# Editing a nanobody against a SnoaL-like protein

A leucine on a helix of the SnoaL-like protein from Alcaligenaceae offered a hydrophobic foothold among charged neighbours, and the starting nanobody rested its CDR2 against it.

Target sequence: MSESVSPQERYKMIARWFEQLTLKSLDTIDTIYSPSAAFSDPFNDVVGIDRVKAVYAHMFATLDNPRFVLDRILTEDMSAFVLWTFEFQLSGQSHRIAGVTHFELDDHGLVTLHRDYWDAAKQVYEKVPLLGPVLRWLRKRMSA

Starting nanobody: EVQLVESGGGLVQAGGSLRLSCVASGIKFSKNNGAWYRQPPGNERDWVATIRGDLTSSADSVKGRFTVSRDNAKNTLYLQMNSLEPEDTATYYCWDTKNDIWGQGTLVTVSS

This is the structural model for those sequences.
Amino acid sequence: MSESVSPQERYKMIARWFEQLTLKSLDTIDTIYSPSAAFSDPFNDVVGIDRVKAVYAHMFATLDNPRFVLDRILTEDMSAFVLWTFEFQLSGQSHRIAGVTHFELDDHGLVTLHRDYWDAAKQVYEKVPLLGPVLRWLRKRMSA
Amino acid sequence: EVQLVESGGGLVQAGGSLRLSCVASGIKFSKNNGAWYRQPPGNERDWVATIRGDLTSSADSVKGRFTVSRDNAKNTLYLQMNSLEPEDTATYYCWDTKNDIWGQGTLVTVSS
Repeated sequence: MSESVSPQERYKMIARWFEQLTLKSLDTIDTIYSPSAAFSDPFNDVVGIDRVKAVYAHMFATLDNPRFVLDRILTEDMSAFVLWTFEFQLSGQSHRIAGVTHFELDDHGLVTLHRDYWDAAKQVYEKVPLLGPVLRWLRKRMSA
Repeated sequence: EVQLVESGGGLVQAGGSLRLSCVASGIKFSKNNGAWYRQPPGNERDWVATIRGDLTSSADSVKGRFTVSRDNAKNTLYLQMNSLEPEDTATYYCWDTKNDIWGQGTLVTVSS
């Protein structure tokens, strides 16, 4: 990343990439993530850009109309916390998950750490009447 | 029942090409999303490429060399593999996302 771009401006560029994300635009993931990036969320814990790309490819393969709405970006030097809402449809039903992502950038402005935080218990339990089989099915569907 | 059958694997020299096929029964790829994964010997299964509608994406390690496509009339998912390298040696699997069904795999061996 050029030294002329501030981390705050870089995170705005990253946010736009996520808000415009499609299966095709994943081809540009190397403009966002370091080759050795670490990625974790409630369903995935992977290292390496191909495995990160696989997480997003899996999302587009298993969910209908998945999209991120970024609510707020809080930046401190090379670190950021991004508040978002993730919307999607599954089996004809609309779903919404609110969460936060912790990002870290390297000196080139590439993401080296992506860690998602969201309340799986509250947001899953309240939207699903049968816990065991549905939770296992959803976890399997969301895992890459 | 839903079944996926991969074919087209084999032994090929580095720089060569292969086209893998995945024929489905019990489902229609035109209504489902498809993906290719591979498992190198002694390693975990890795994502290779995904197709949804007219959109595709592939792992950066194979981008520009591998192309996923679909023939709805034949209910078949394809993986065109060009400029093969020894690191592409793996068992290649077709995956149907809706039913979470995997094929049995087809072995690709790339010799140096």

All structures and binding outcomes here came from computational prediction rather than measurement. Residues are numbered sequentially along each chain, without an antibody scheme.

Besides covering that leucine, Leu23, the nanobody met target Asp50, Arg51 and Lys53 with its framework, and target Ala61 with CDR1 and CDR3. Each variant was compared with the best design so far, called the parent sequence.

## 1. R52V

Binder Arg52 in CDR2 formed a salt bridge with target Asp64 and hydrogen bonds to the target backbone at Phe60 and Leu63. Replacing it with valine was expected to help. Val52 settled against target Leu23 and Ala61, suggesting that compact nonpolar packing suited this spot better than a long, charged chain. The edit was kept.

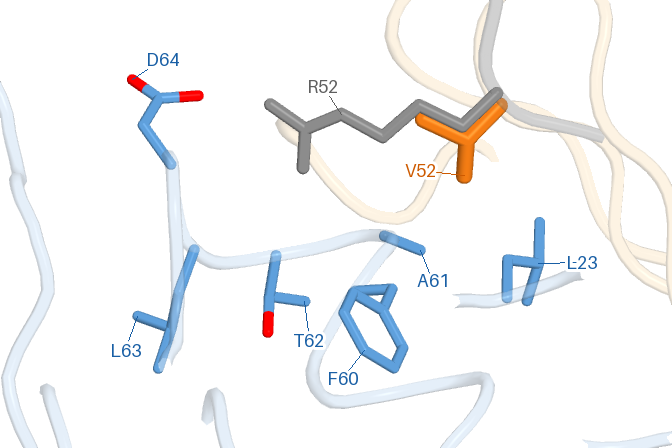
R52V is shown with the old side chain in gray, the new in orange and target residues, including Leu23, Phe60, Ala61 and Asp64, in blue. Dashes in these pictures mark polar contacts in a single prediction; the text goes by what most predictions agree on, which may be fewer bonds.

## 2. N32A + A59S + K98Y

Binder Ala59 in CDR2 lay against target Asp50, while Asn32 in CDR1 and Lys98 in CDR3 had no lasting partners. Computed binding went down sharply. No reliable complex emerged, and the loss could not be assigned to any one edit.

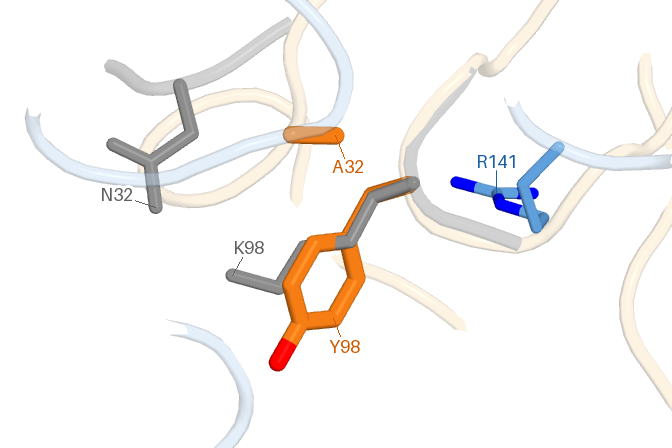
K98Y and N32A are overlaid on the parent pose, with target Arg141.

## 3. T50K

Lysine replaced CDR2's Thr50, which only grazed target Leu23, Ala57 and Ala61. The edit was predicted to be highly damaging. The nanobody could not be placed with confidence, perhaps because a long, charged chain fitted poorly beside these nonpolar residues.

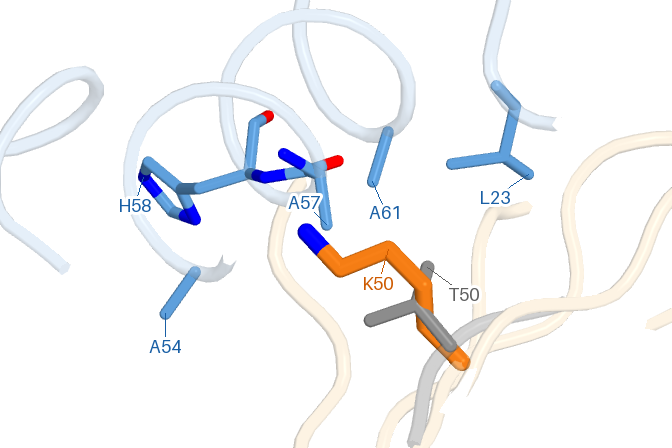
T50K is overlaid on the parent pose near target Leu23, Ala57 and Ala61.

## 4. A59D

Binder Ala59, resting on target Asp50, became aspartate. This variant was expected to be a weaker binder. Two negative charges now sat close together, and binder Asp60 lost its backbone hydrogen bond to target Asp50, making repulsion a likely cause.

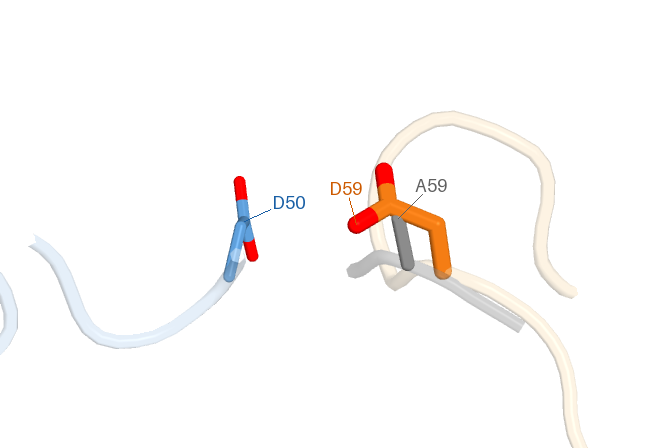
A59D is shown beside target Asp50.

## 5. S57Y

CDR2's Ser57, in contact with target Leu23, was exchanged for tyrosine. The edit was expected to hurt greatly. Tyrosine reached target Leu23, Leu26, Asp27 and Lys53, but binder Ser58 and Ser61 lost their backbone hydrogen bonds to the target. The ring probably gained its contacts by displacing the neighbouring backbone.

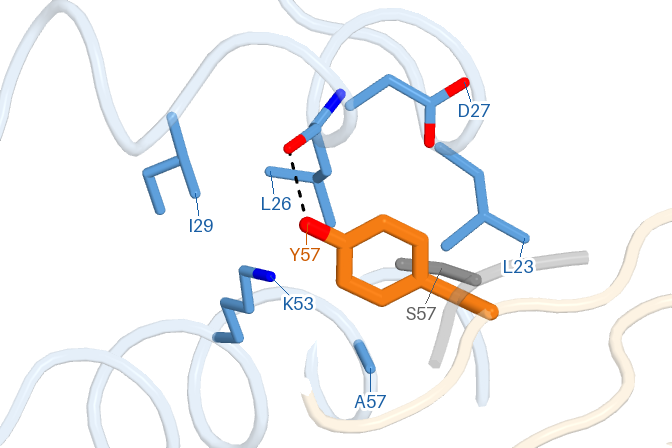
S57Y is shown among target Leu23, Leu26, Asp27 and Lys53.

## 6. S57N

The same binder serine beside target Leu23 became asparagine. Computed binding went down steeply, and the binding geometry was uncertain. Even a modestly larger polar group may have been hard to accommodate here.

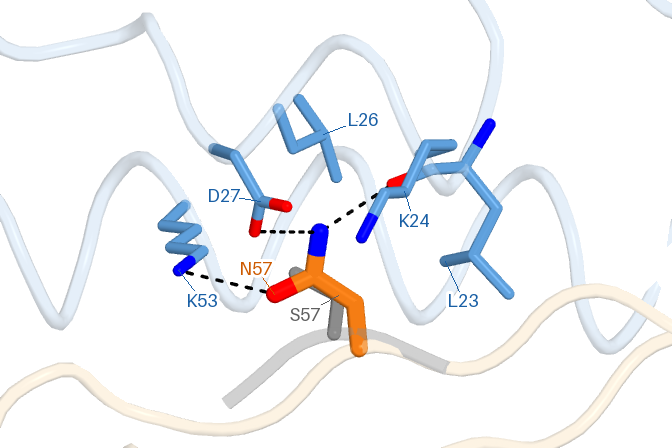
S57N is shown near target Leu23, Leu26 and Lys53.

## 7. L55Y + S57K + A59M

In CDR2, Leu55 and Ser57 both touched target Leu23, and Ala59 touched target Asp50. Changing them together was predicted to be severely damaging. No dependable arrangement was found. Every side chain grew, so crowding was plausible, though no edit could be singled out.

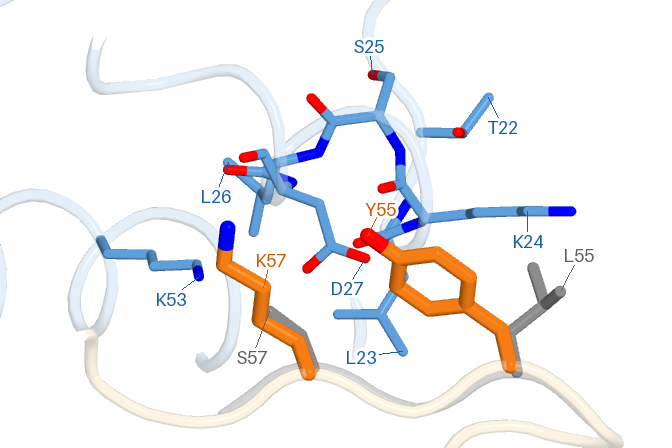
S57K and L55Y are overlaid on the parent pose near target Leu23, Lys24 and Asp27.

## 8. N32A + V52T + L55F

Binder Val52 lay against target Leu23 and Ala61, binder Leu55 shared that leucine, and binder Asn32 had no regular partner. The variant was expected to be a far weaker binder. Its placement was unreliable. Disturbed packing around target Leu23 was one possible cause.

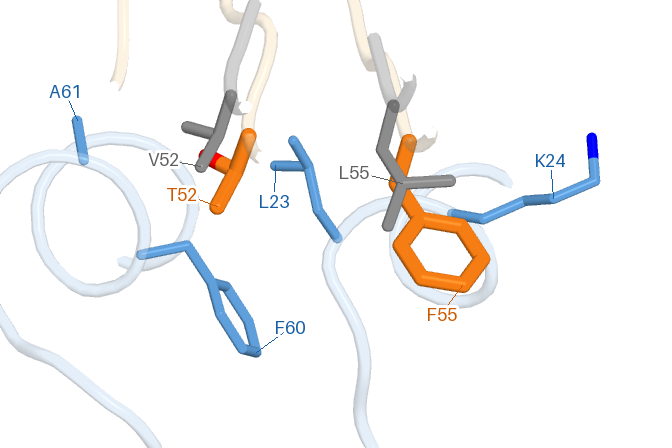
V52T and L55F are shown with target Leu23, Lys24, Phe60 and Ala61.

## 9. T56Q + A59N + K98Y

CDR2's Thr56 brushed target Leu23 and Lys24, binder Ala59 met target Asp50, and binder Lys98 made no consistent contact. Together the edits were expected to hurt badly. Without a trustworthy complex, their effects could not be separated.

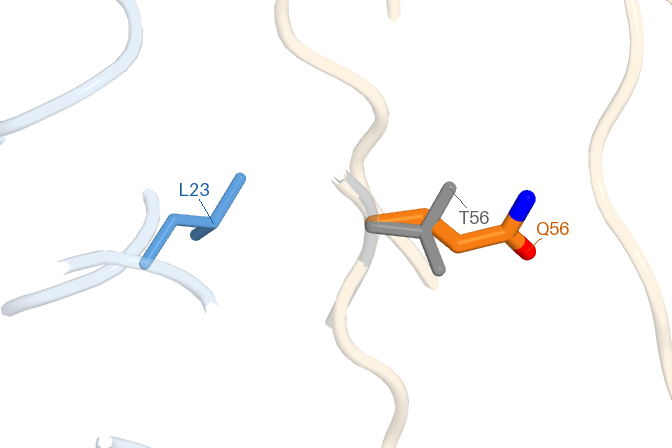
T56Q is shown beside target Leu23.

## 10. D100E

CDR3's Asp100 had paired with target Lys140 in the starting design but had no persistent contact in the parent sequence. With glutamate there, computed binding went down a long way. No clear pose emerged, and the contacts did not explain why so conservative an edit cost so much.

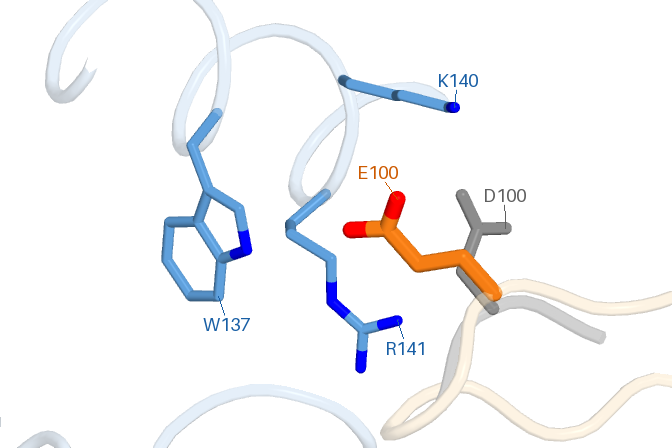
D100E is overlaid on the parent pose near target Trp137, Lys140 and Arg141.

## 11. L55Y + S57E + N99H

Binder Leu55 and Ser57 leaned on target Leu23, whereas CDR3's Asn99 had no stable partner. The combination was predicted to be very damaging. The complex was left uncertain. Added bulk around target Leu23 may have contributed, but the CDR3 edit could not be excluded.

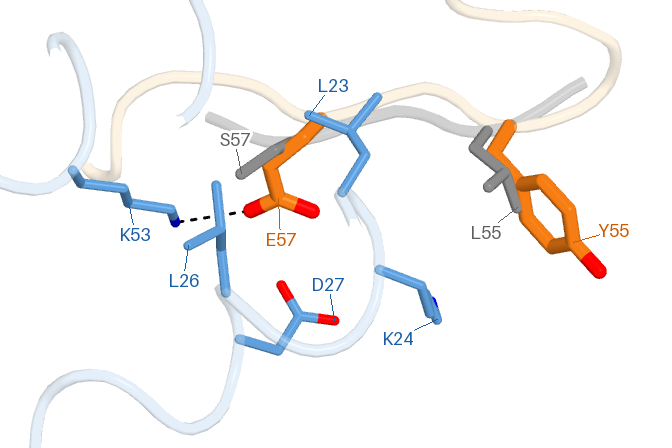
S57E and L55Y are shown near target Leu23, Lys24, Asp27 and Lys53.

## 12. L55I

Binder Leu55, lying on target Leu23, became its isomer isoleucine. The edit was predicted to be tolerated, with binding essentially unchanged. Ile55 kept that contact and also reached target Lys24, so the two side chains seemed to do similar work. The parent sequence retained leucine.

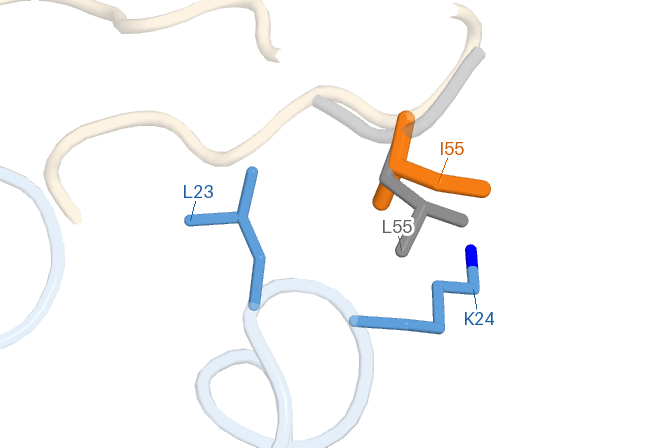
L55I is shown with target Leu23 and Lys24.

## 13. S58Y

CDR2's Ser58, whose backbone hydrogen-bonded to target Lys53, became tyrosine. Computed binding went down. That bond survived, but binder Ser61 lost a hydrogen bond to target Asp50. The ring gained no contact and may have unsettled the adjoining segment.

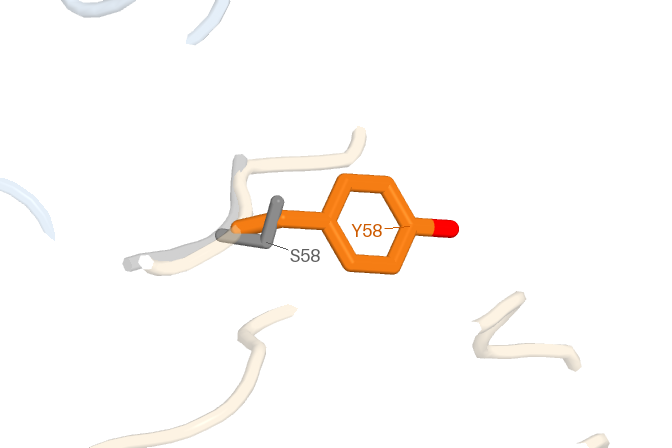
S58Y is shown with no target residue close enough to be drawn.

## 14. S57A

This edit removed the hydroxyl from binder Ser57, next to target Leu23. It was predicted to be advantageous. Alanine kept the same contact, and a small methyl group probably matched the leucine better than a hydroxyl, which costs energy to take out of water. The edit joined R52V in the parent sequence.

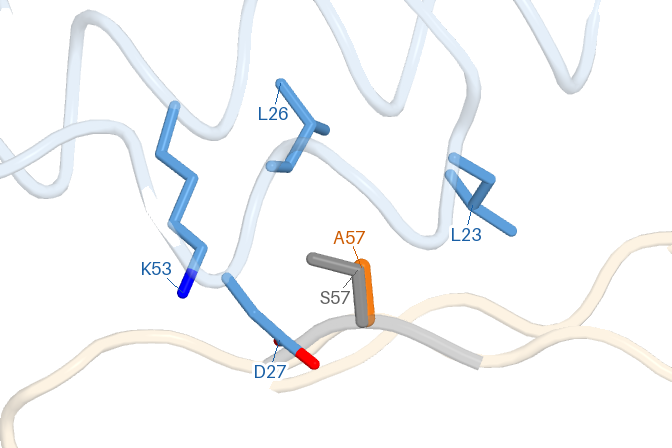
S57A is shown near target Leu23, Leu26, Asp27 and Lys53.

## 15. N33G

CDR1's Asn33, hydrogen-bonded to the backbone of target Ala61, was cut back to glycine. The variant was expected to be a much weaker binder. Gly33 only skimmed that alanine. The missing bond was the likely cause, possibly along with a more flexible loop.

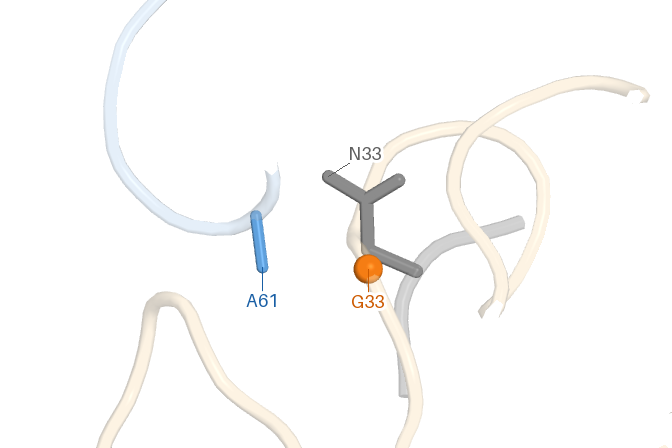
N33G is shown beside target Ala61.

## 16. A57E

The binder's new Ala57, against target Leu23, became glutamate. This was expected to hurt. Salt bridges formed from Glu57 to target Lys53 and from binder Lys63 to target Asp27, but the glutamate also approached that aspartate, and binder Leu55 lost hold of target Leu23. Repulsion and disrupted packing apparently outweighed the gains.

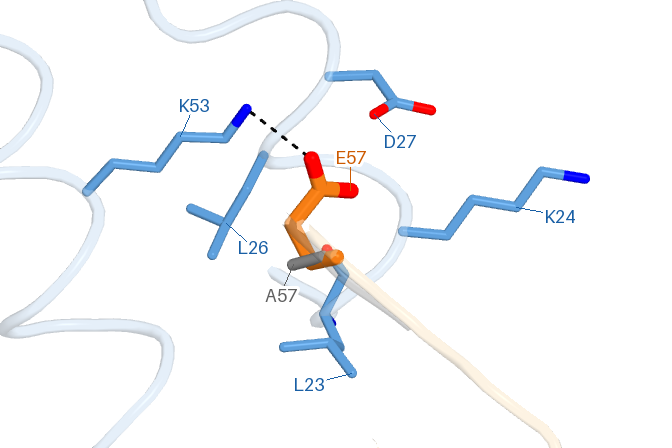
A57E is shown among target Leu23, Leu26, Asp27 and Lys53.

## 17. T50G

Binder Thr50, lightly touching target Leu23, Ala57 and Ala61, lost its side chain. Computed binding went down drastically, with no convincing pose. Since lysine had also fared badly, threonine may have filled a limited space or supported the shape of CDR2.

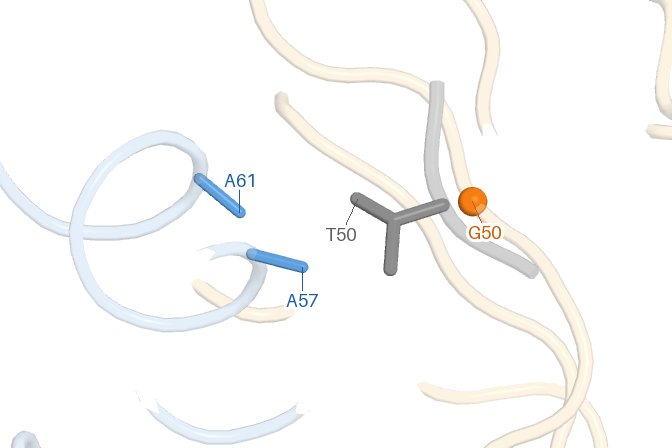
T50G is overlaid on the parent pose near target Ala57 and Ala61.

## 18. L55E + T56A + T97A

Binder Leu55 rested on target Leu23, binder Thr56 just reached it, and CDR3's Thr97 lay against target Ala61. The combination was expected to help, and it was kept. Glu55 still touched target Leu23 and added a hydrogen bond to the backbone of target Lys24, while Ala56 stayed peripheral. Ala97 held target Ala61 and bonded through its backbone to target Arg141, and binder Trp95 gained contact with target Ala61 and Thr62. Both loops may have seated better, but no single edit could be credited.

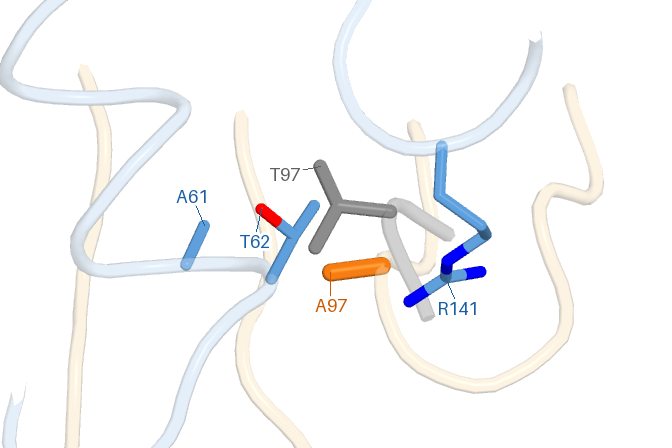
T97A is shown with target Ala61, Thr62 and Arg141.

## The resulting design

The best design carried R52V + L55E + T56A + S57A + T97A. It was expected to be a far stronger binder than the starting nanobody, and its interface was modelled with confidence.

Final sequence: EVQLVESGGGLVQAGGSLRLSCVASGIKFSKNNGAWYRQPPGNERDWVATIVGDEAASADSVKGRFTVSRDNAKNTLYLQMNSLEPEDTATYYCWDAKNDIWGQGTLVTVSS

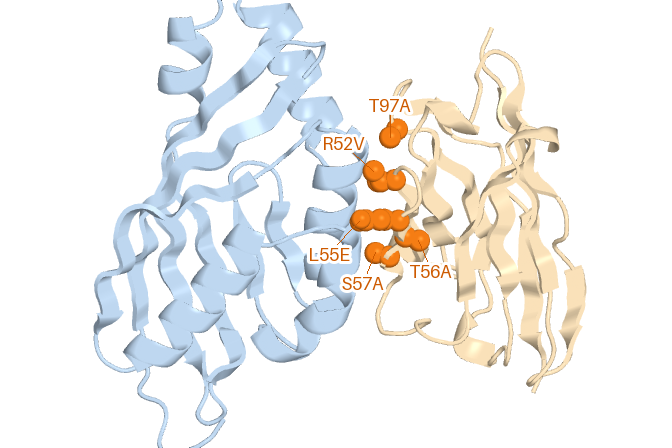
The whole final complex is shown with the target in pale blue, the binder in pale orange and the side chains changed from the start as orange spheres.

## What this target wants from a binder

The predictions favored compact nonpolar side chains around target Leu23, with valine at binder position 52 and alanine at 57. Binder position 55 was more permissive, accepting isoleucine and, alongside other edits, glutamate.

Around target Ala61, they favored the hydrogen bond from binder Asn33, accompanied in the final design by packing from Trp95 and Ala97. Binder residues 58 to 61 held target Asp50 and Lys53 largely through backbone hydrogen bonds, with small, uncharged residues preferred at 58 and 59. Framework Trp47 lay on the same helix and Asp46 paired with target Arg51, although neither was varied.

The predictions argued against larger side chains at binder position 57, a bulky ring at 58, a negative charge at 59 and glycine at 33. They also favored keeping binder Thr50 and Asp100 despite their sparse contacts. Extra contacts at position 57 did not pay when neighbouring residues lost their own.